# Design review: a nanobody against lumazine synthase

The target was 6,7-dimethyl-8-ribityllumazine synthase.

Target sequence: MGQTFEGHLVAEGLKVGIVVGRFNEFITSKLLGGAEDALRRHGASEADVDVAWVPGAFEIPFAAKKMAESGKYDAIITLGTVIRGSTPHFDYVCNEVAKGVGALNMSTGIPVIFGVLTTDTIEQAVERAGTKAGNKGWEAAAAAIEMANLSKELSK

Starting nanobody, numbered sequentially along the chain: QVQLVESGGGLVQAGGSLRLSCAASGFTISTHNFWWYRQAPGKEREWVAAINARGDNTWYADSVKGRFTISRDNAKNTVYLQMNSLKPEDTAVYYCNVLVRRRLTTKTDYWGQGTQVTVSA

In silico complex, binder last:
Amino acid sequence: MGQTFEGHLVAEGLKVGIVVGRFNEFITSKLLGGAEDALRRHGASEADVDVAWVPGAFEIPFAAKKMAESGKYDAIITLGTVIRGSTPHFDYVCNEVAKGVGALNMSTGIPVIFGVLTTDTIEQAVERAGTKAGNKGWEAAAAAIEMANLSKELSK
Amino acid sequence: QVQLVESGGGLVQAGGSLRLSCAASGFTISTHNFWWYRQAPGKEREWVAAINARGDNTWYADSVKGRFTISRDNAKNTVYLQMNSLKPEDTAVYYCNVLVRRRLTTKTDYWGQGTQVTVSA
């Protein structure tokens, strides 16, 4: 049997950066609340969690890059909400954000978690921000904890 | 110390109107977004409406668009939900909700106790 590597859900001692988009703030504020709750429940100190607000989802990769390159964080959580209009602009924004966040994982070598809601309707986004479909921000923070710890295990 | 108290619920005939109030205490609402949710018996809580801090943006669930209006009066520290053209499916306990970030506590998500709205056929 080969070796199994796992990242434990223990946030004590982790330093985490959060980038959150202000556009659709009535939803993204709920995502942020969920992420902070998950970090706290897994042992993170509030002093070790930094939050950067950006105008919208399109600006998330820039701020996440700055935070990741600072060397201060074990993981970055990205939070935003993009809701489909009647134009292809929605797909363009979603693709650019996803590609930008994905590229940061490869270029910086620290976990950068994609916690951006991309939905067809406002109701779908609200449902994933603390109602019947859970909270995507909470899930993103849990993933950040796991990946930060897994990264440490894989680097031994 | 942060408290939300809903009022204005009751029994109303289909097609009627009610105005709900959410009186806030322990903080000043002027910089906070507010949400209304509702929960019918045996169902999950569902979102109804939201208003931003400035009061210049509002959002509604599809099921209530055109019938419900969220508003705020920062001077009275109160948020409102005007419900018109009520239907039996609007029967639920209605909750107001706010996020308040306070330096000395980890609790940020606050809910009222709710007010019952019953719409008879």
């Amino acid at each position: 049997m080969g070796q199994t590597f796992e990242g434990h859900l223990v946030a004590e001692g982790l330093k985490v950066g959060i980038v959150v988009g202000r556009f659709n703030e009535f939803i993204t504020s709920k995502l942020l609340g969920g992420a902070e709750d998950a970090l706290r429940r897994h042992g993170a100190s509030e002093a070790d969690v930094d939050v950067a607000w950006v105008p919208g989802a399109f600006e998330i990769p820039f701020a996440a890059k700055k935070m990741a390159e600072s060397g201060k964080y074990d993981a970055i959580i990205t939070l935003g909400t993009v809701i489909r209009g009647s134009t292809p602009h929605f797909d363009y924004v979603c693709n650019e954000v996803a590609k930008g966040v994905g590229a940061l994982n490869m270029s910086t070598g620290i976990p950068v978690i994609f916690g951006v809601l991309t939905t067809d309707t406002i109701e779908q986004a609200v449902e994933r921000a603390g109602t019947k479909a859970g909270n995507k921000g909470w899930e993103a923070a849990a993933a950040a904890i796991e990946m930060a710890n897994l990264s440490k295990e894989l680097s031994k | 110390q942060v408290q939300l108290v809903e009022s204005g619920g009751g029994l109303v005939q289909a097609g009627g109107s009610l105005r709900l109030s959410c009186a806030a205490s322990g903080f000043t609402i002027s910089t906070h977004n507010f949400w209304w949710y509702r929960q019918a018996p045996g169902k999950e809580r569902e979102w109804v409406a939201a208003i931003n801090a400035r009061g210049d943006n509002t959002w509604y669930a599809d099921s209530v668009k055109g019938r419900f209006t969220i508003s705020r009066d920062n001077a009275k520290n109160t948020v409102y939900l005007q419900m018109n053209s009520l239907k039996p499916e609007d029967t639920a306990v209605y909750y107001c909700n706010v996020l308040v970030r306070r330096r000395l506590t980890t609790k940020t998500d606050y809910w009222g106790q709710g007010t019952q709205v019953t719409v008879s056929a």

All structures were computed, as was every judgment of whether a mutation raised, lowered or preserved binding; nothing was measured.

## CDR3 and the surface around target Lys30

The first variant combined N57Q in CDR2 with K107I and D109E in CDR3. The binder's Asn57 and Lys107 had no steady contact with the target, while Asp109 formed a salt bridge with target Lys30. Against the starting design, the combination was predicted to give a better binder, and it became the baseline.

Gln57 remained out of contact, and Glu109 kept the salt bridge. Ile107 lay against target Leu32 and Gly33 and made a backbone hydrogen bond to Glu36. Glycine leaves a helix surface open to a nonpolar side chain, so Ile107 was a plausible contributor, although this variant could not separate the three mutations.

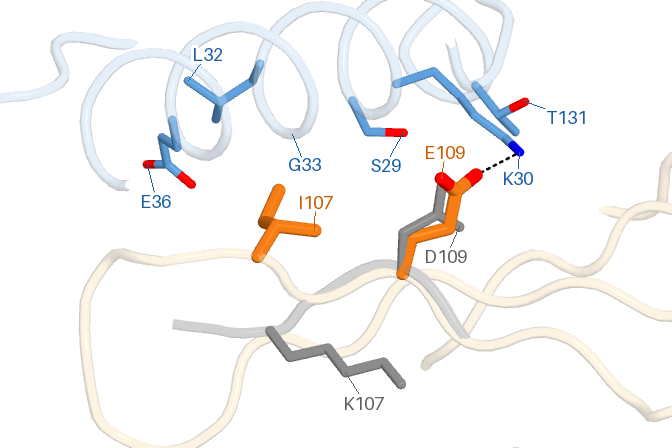
K107I and D109E near target Lys30, Leu32, Gly33 and Glu36, with the old binder superposed on the new pose; old side chains are gray, new ones orange and target residues blue. Each close-up shows one of several predicted models, with close polar atoms joined by dashes; the text goes by what most predictions agree on, which may be fewer bonds.

L99F replaced a CDR3 leucine that rested against target Ser29 and Lys30. In the prediction, it seemed to hurt binding badly. The variant could not be placed reliably on the target, so no new contacts could be read. A rigid ring may have needed more room than the leucine occupied.

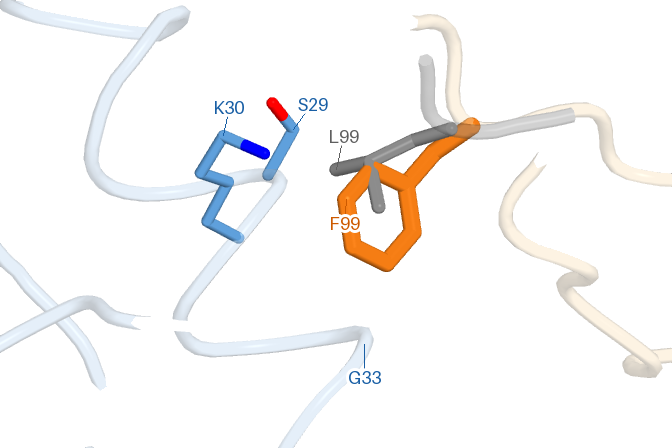
L99F with target Ser29, Lys30 and Gly33.

W35Y changed the CDR1 tryptophan that lay against target Phe26 and Lys30. Set against the baseline, its predicted binding was far inferior. No dependable binding arrangement emerged. Tyrosine is also aromatic, but its smaller ring probably could not cover both the phenylalanine and the lysine's hydrocarbon stem as the indole did.

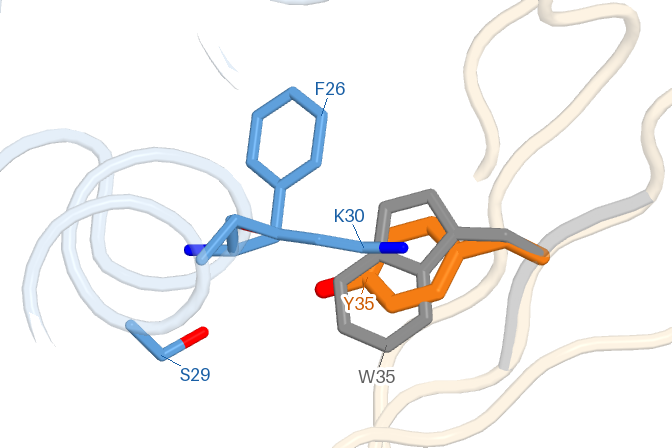
W35Y superposed on the baseline pose, with target Phe26, Ser29 and Lys30.

## The patch around target Arg40 and the Glu25 edge

T106Y altered a CDR3 threonine that, in the baseline, hydrogen-bonded to target Glu46. The computed effect on binding was an improvement, and the mutation was carried forward. Tyr106 reached across target Glu36, Arg40 and Glu46 and hydrogen-bonded to the backbone of Ala44 and Glu46. Long charged side chains have nonpolar stems on which a ring can lie, which may explain why an aromatic residue suited such a polar patch.

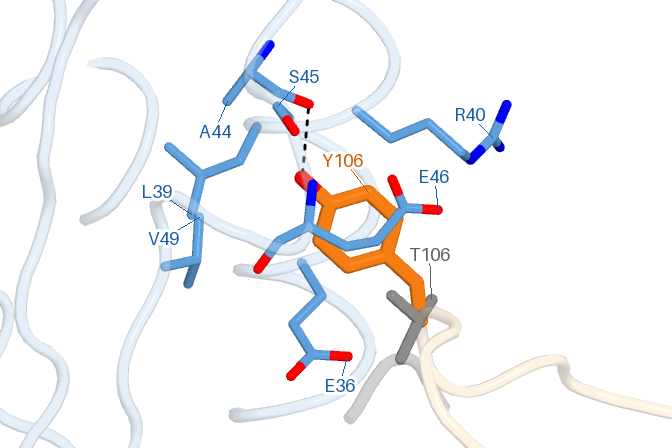
T106Y with target Glu36, Arg40, Ala44 and Glu46.

N33D put a negative charge on a CDR1 position that only grazed target Glu25, Phe26 and Ser29. Predicted binding worsened, and the baseline stood. Asp33 sat close to the like charge of Glu25. Because aspartate and asparagine are nearly the same shape, repulsion was the likely cause. An added contact between binder Ile107 and target Glu36 did not compensate.

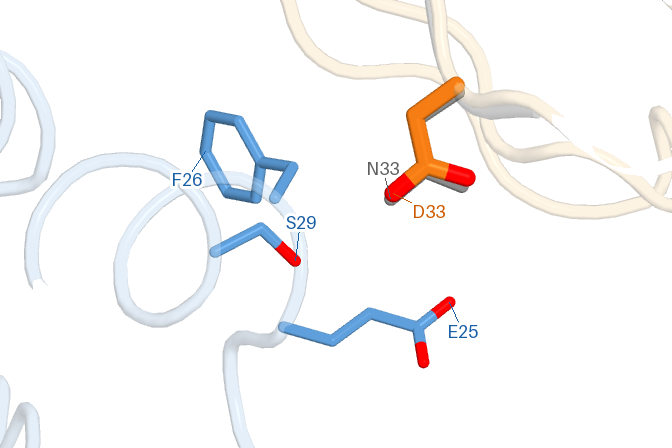
N33D with target Glu25, Phe26 and Ser29.

Y106W enlarged the binder ring that covered target Glu36, Arg40 and Glu46 and hydrogen-bonded to the backbone of Ala44 and Glu46. It was predicted to make a better binder than the baseline, which it replaced.

Trp106 gave up those hydrogen bonds but spread over target Glu36, Leu39, Arg40, Ala44, Ser45, Glu46 and Val49. Binder Ile107 also settled against Glu36. Broader coverage, now including the hydrophobic Leu39 and Val49, apparently mattered more than the hydrogen bonds.

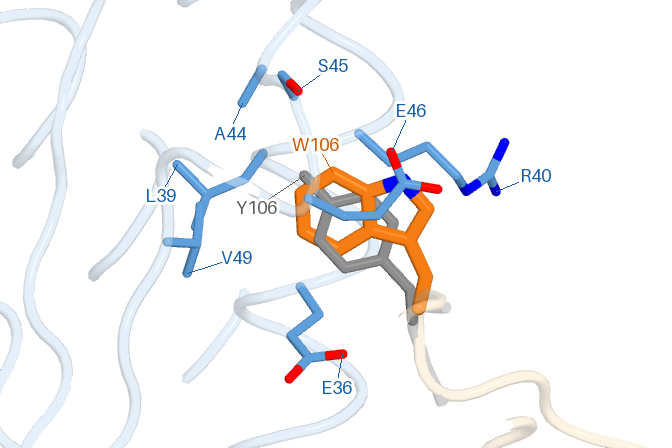
Y106W with target Glu36, Leu39, Arg40, Glu46 and Val49.

A50Q, L104W and I107V were made together. In CDR2, Ala50 touched target Phe26. In CDR3, Leu104 only brushed Glu46, while Ile107 lay along Leu32, Gly33 and Glu36. The set appeared to damage predicted binding severely. The model offered no trustworthy pose. Glutamine could have crowded Phe26, tryptophan could have disturbed the loop, or valine could have covered too little of the helix, but none was tested alone.

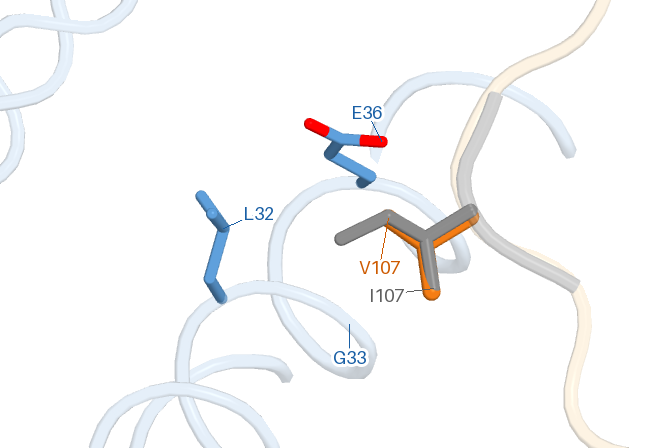
I107V superposed on the baseline pose, with target Leu32, Gly33 and Glu36.

W106D exchanged the binder's tryptophan, with its broad footprint from target Glu36 to Val49, for a small acid. Its modelled binding was much weaker than the baseline's. Asp106 made only glancing contact with Arg40. Binder Thr105 picked up target Glu46, but Trp47 lost Glu123, Leu99 lost Ser29 and Ile107 lost Leu32.

The result fitted the trend from threonine through tyrosine to tryptophan: this site seemed to reward surface area. A carboxylate may also have been unwelcome near target Glu36 and Glu46, despite the neighboring arginine.

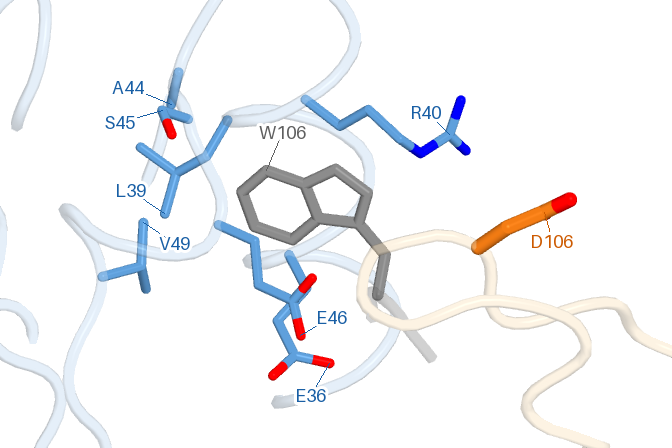
W106D with target Glu36, Leu39, Arg40, Glu46 and Val49.

## Along the target helix from Glu25 to Glu36

L99Y placed a ring with a hydroxyl where the binder's leucine met target Ser29 and Lys30. The predicted effect was a large reduction in binding. Tyr99 touched Lys30 and Gly33, and binder Tyr37 gained contact with Lys30, but Ile107 came away from Leu32 and Gly33. The ring seemed to intrude on the surface Ile107 had used, consistent with the crowding suspected for phenylalanine.

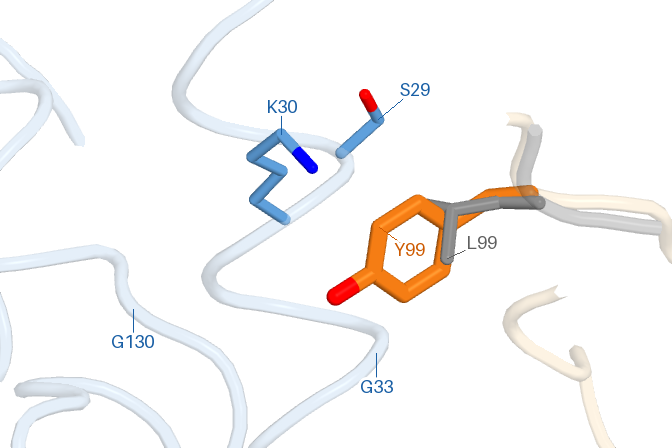
L99Y with target Ser29, Lys30, Gly33 and Gly130.

The next variant combined N52Y, N97S and E109G. Asn52, in CDR2, had no lasting target contact. In CDR3, Asn97 hydrogen-bonded to target Lys30 and Glu109 formed the salt bridge with it. Computed binding worsened sharply, and the complex could not be modelled with confidence. Serine might have been too short to reach the lysine, and glycine has no side chain to pair with it, though this variant alone could not exclude a cost from the tyrosine.

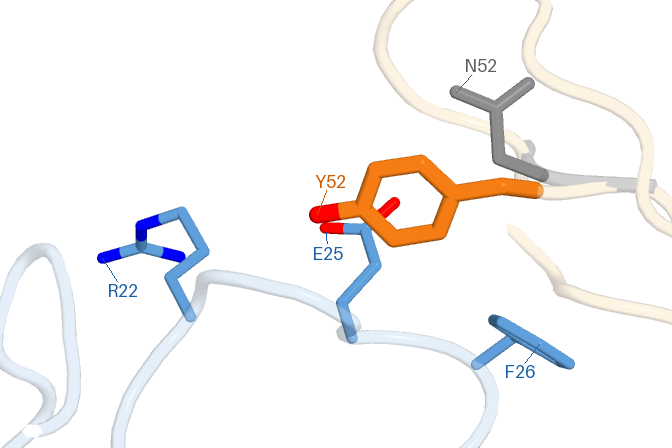
N52Y superposed on the baseline pose, with target Arg22, Glu25 and Phe26.

I107Q put a polar side chain in place of the binder isoleucine lying along target Leu32, Gly33 and Glu36. It was predicted to leave a poorer binder than the baseline. Gln107 kept the backbone hydrogen bond to Glu36 but lost the packing. Binder Trp35 gained target Ser29, while Trp47 lost Glu123 and Trp106 lost Leu39. The hydrogen bond alone seemed insufficient, suggesting that isoleucine's nonpolar surface mattered.

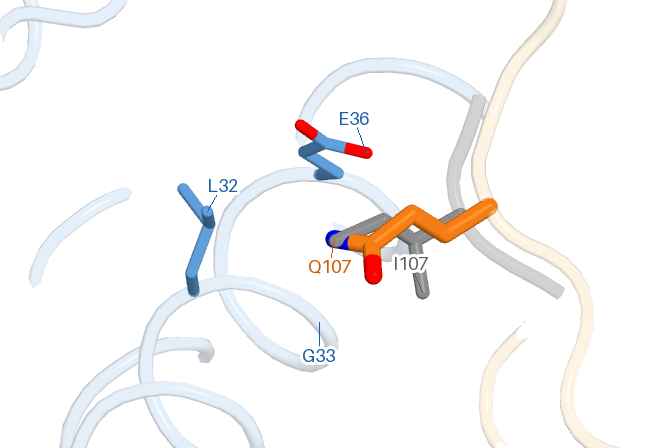
I107Q with target Leu32, Gly33 and Glu36.

L99K introduced a long, positive side chain at the binder leucine beside target Ser29 and Lys30. The calculation suggested serious harm to binding and gave no reliable placement. Proximity to the positive Lys30 could have been costly. Since uncharged rings also fared badly here, the loss of leucine's compact fit was the more general explanation.

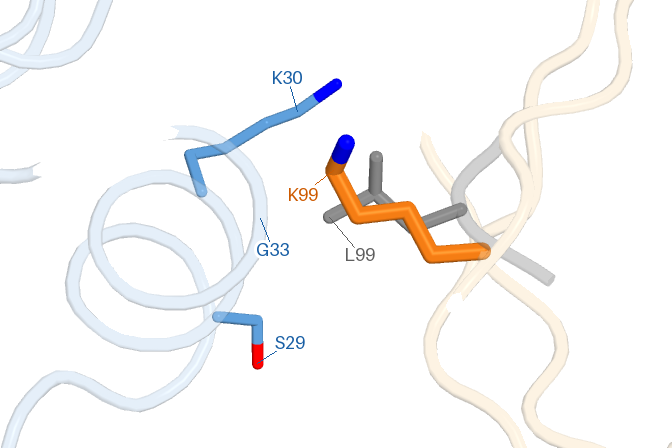
L99K with target Ser29, Lys30 and Gly33.

N33Q lengthened the binder asparagine that skimmed target Glu25, Phe26 and Ser29, without adding charge. Its predicted binding was about the same as the baseline's, and it was not adopted. Gln33 leaned on Glu25 and hydrogen-bonded to Ser29, while binder Trp47 lost its contact with Glu123. New polar contacts at an exposed edge may do little more than replace contacts with water. Tolerance of this amide also supported charge as the problem with aspartate.

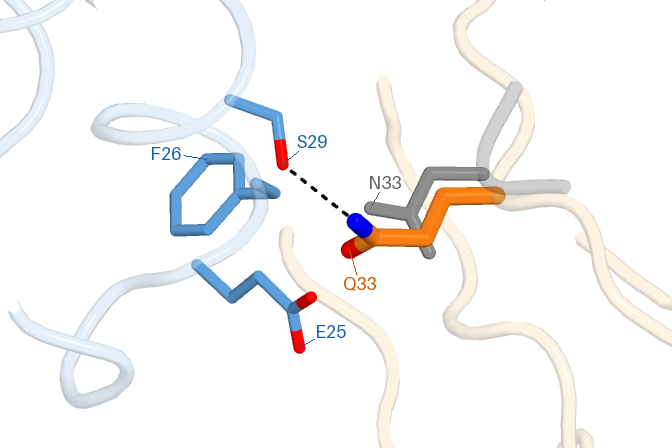
N33Q with target Glu25, Phe26 and Ser29.

N33F, N97Y and I107F introduced three rings into the binder. Asn33 had been in light contact around target Glu25, Asn97 had hydrogen-bonded to Lys30, and Ile107 had covered Leu32, Gly33 and Glu36. Their combined effect was a steep reduction in predicted binding.

Each ring found partners. Phe33 met Glu25 and Phe26, Tyr97 hydrogen-bonded to Lys30, and Phe107 retained Leu32, Gly33 and the backbone bond to Glu36. Binder Tyr37 also gained a hydrogen bond to Lys30, but Glu109 lost its salt bridge and Trp47 lost target Glu123. Crowding around the lysine was a possible cause, though no single mutation could be blamed.

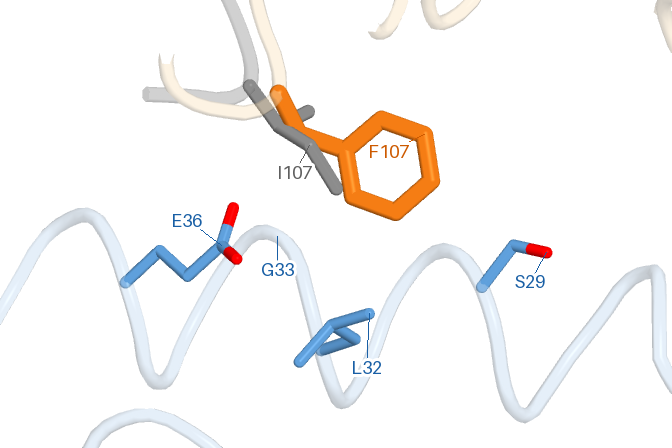
I107F with target Ser29, Leu32, Gly33 and Glu36.

I107K restored the binder's original lysine in place of the isoleucine against target Leu32, Gly33 and Glu36. Modelled binding became much worse. Lys107 only brushed Ser29 and Glu36, forming no salt bridge with the glutamate and losing both the packing and the backbone hydrogen bond. This isolated reversal supported the inference that K107I had contributed to the first variant's gain.

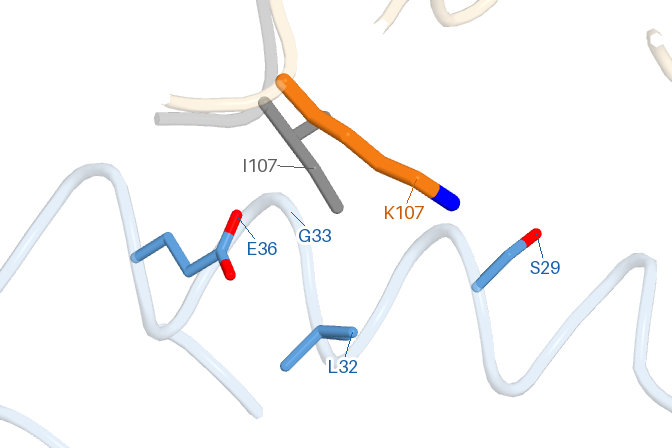
I107K with target Ser29, Leu32, Gly33 and Glu36.

N52Y was then made alone, at the CDR2 asparagine that had no steady target contact. It was predicted to leave binding essentially unchanged, so the baseline was retained. Tyr52 just reached target Glu25, probably too lightly to matter. This pointed to N97S, E109G or both as the source of the earlier triple variant's loss, and thus to the importance of the partners of target Lys30.

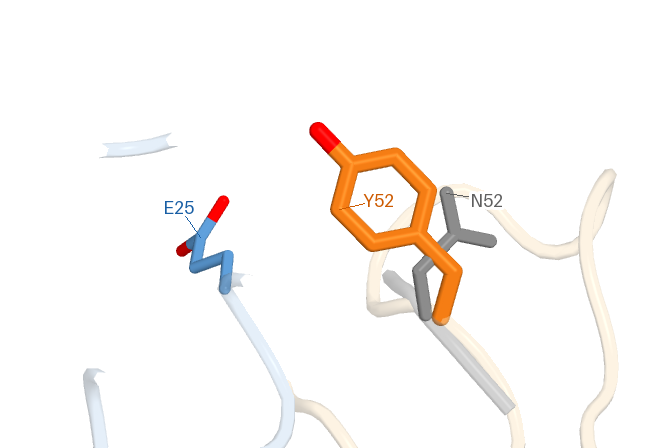
N52Y with target Glu25.

L99R put arginine at the binder leucine that contacted target Ser29 and Lys30. It appeared to hurt predicted binding greatly, and no credible pose was obtained. Like lysine, arginine would bring extra length and positive charge next to Lys30. Every replacement tried here was longer or bulkier than leucine, so limited space could account for them all.

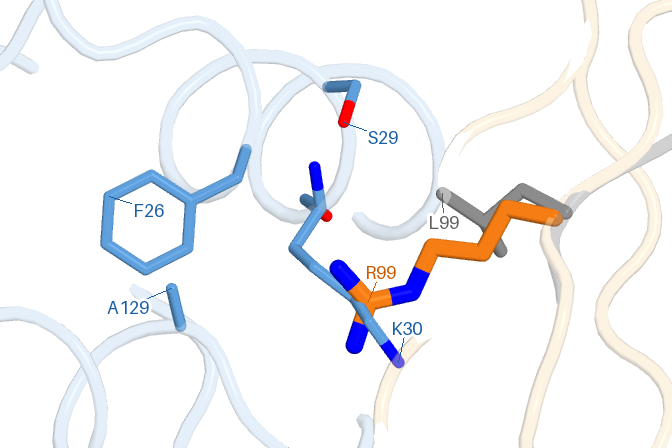
L99R superposed on the baseline pose, with target Phe26, Ser29, Lys30 and Ala129.

## The whole interface

The best design carried N57Q, T106W, K107I and D109E. It was predicted to bind far better than the starting nanobody, and its interface was modelled with confidence.

Its sequence: QVQLVESGGGLVQAGGSLRLSCAASGFTISTHNFWWYRQAPGKEREWVAAINARGDQTWYADSVKGRFTISRDNAKNTVYLQMNSLKPEDTAVYYCNVLVRRRLTWITEYWGQGTQVTVSA

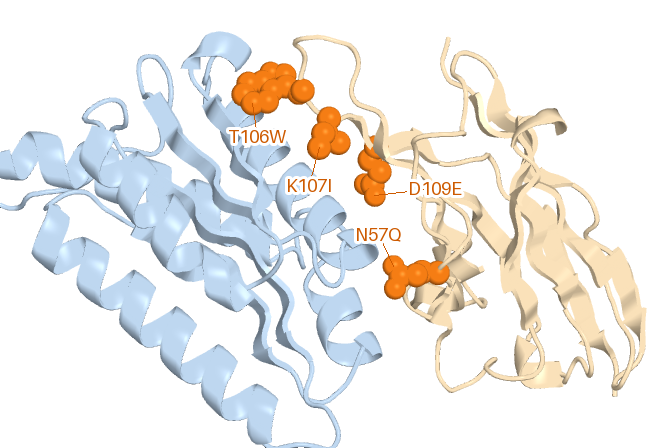
The whole final complex, with the target pale blue, the binder pale orange and side chains that differ from the start shown as orange spheres.

The predictions favored a large aromatic residue at binder position 106, with tryptophan best among those tried, covering the target patch around Leu39, Arg40 and Val49. Beside it they favored a nonpolar side chain at 107, specifically isoleucine, against Leu32 and Gly33. Leucine was preferred at 99, next to target Ser29 and Lys30, and tryptophan at 35, against Phe26 and Lys30. They also supported keeping the polar partners of Lys30, binder Asn97 and Glu109, although the separate contributions of these two were unresolved.

The remaining contacts were not tested individually. Binder Trp47, Ala50 and Trp59 surrounded target Phe26, Trp47 also met Ile122, Glu123 and Val126, and Arg101 formed a salt bridge with Glu36. Binder Asp62 made a backbone hydrogen bond to target Glu123 despite their like charges.

Extra contacts near target Glu25 brought no predicted gain. The substitutions the predictions disfavored were an acid at binder position 33 or 106, tyrosine at 35, glutamine or lysine at 107, and rings or long basic side chains at 99.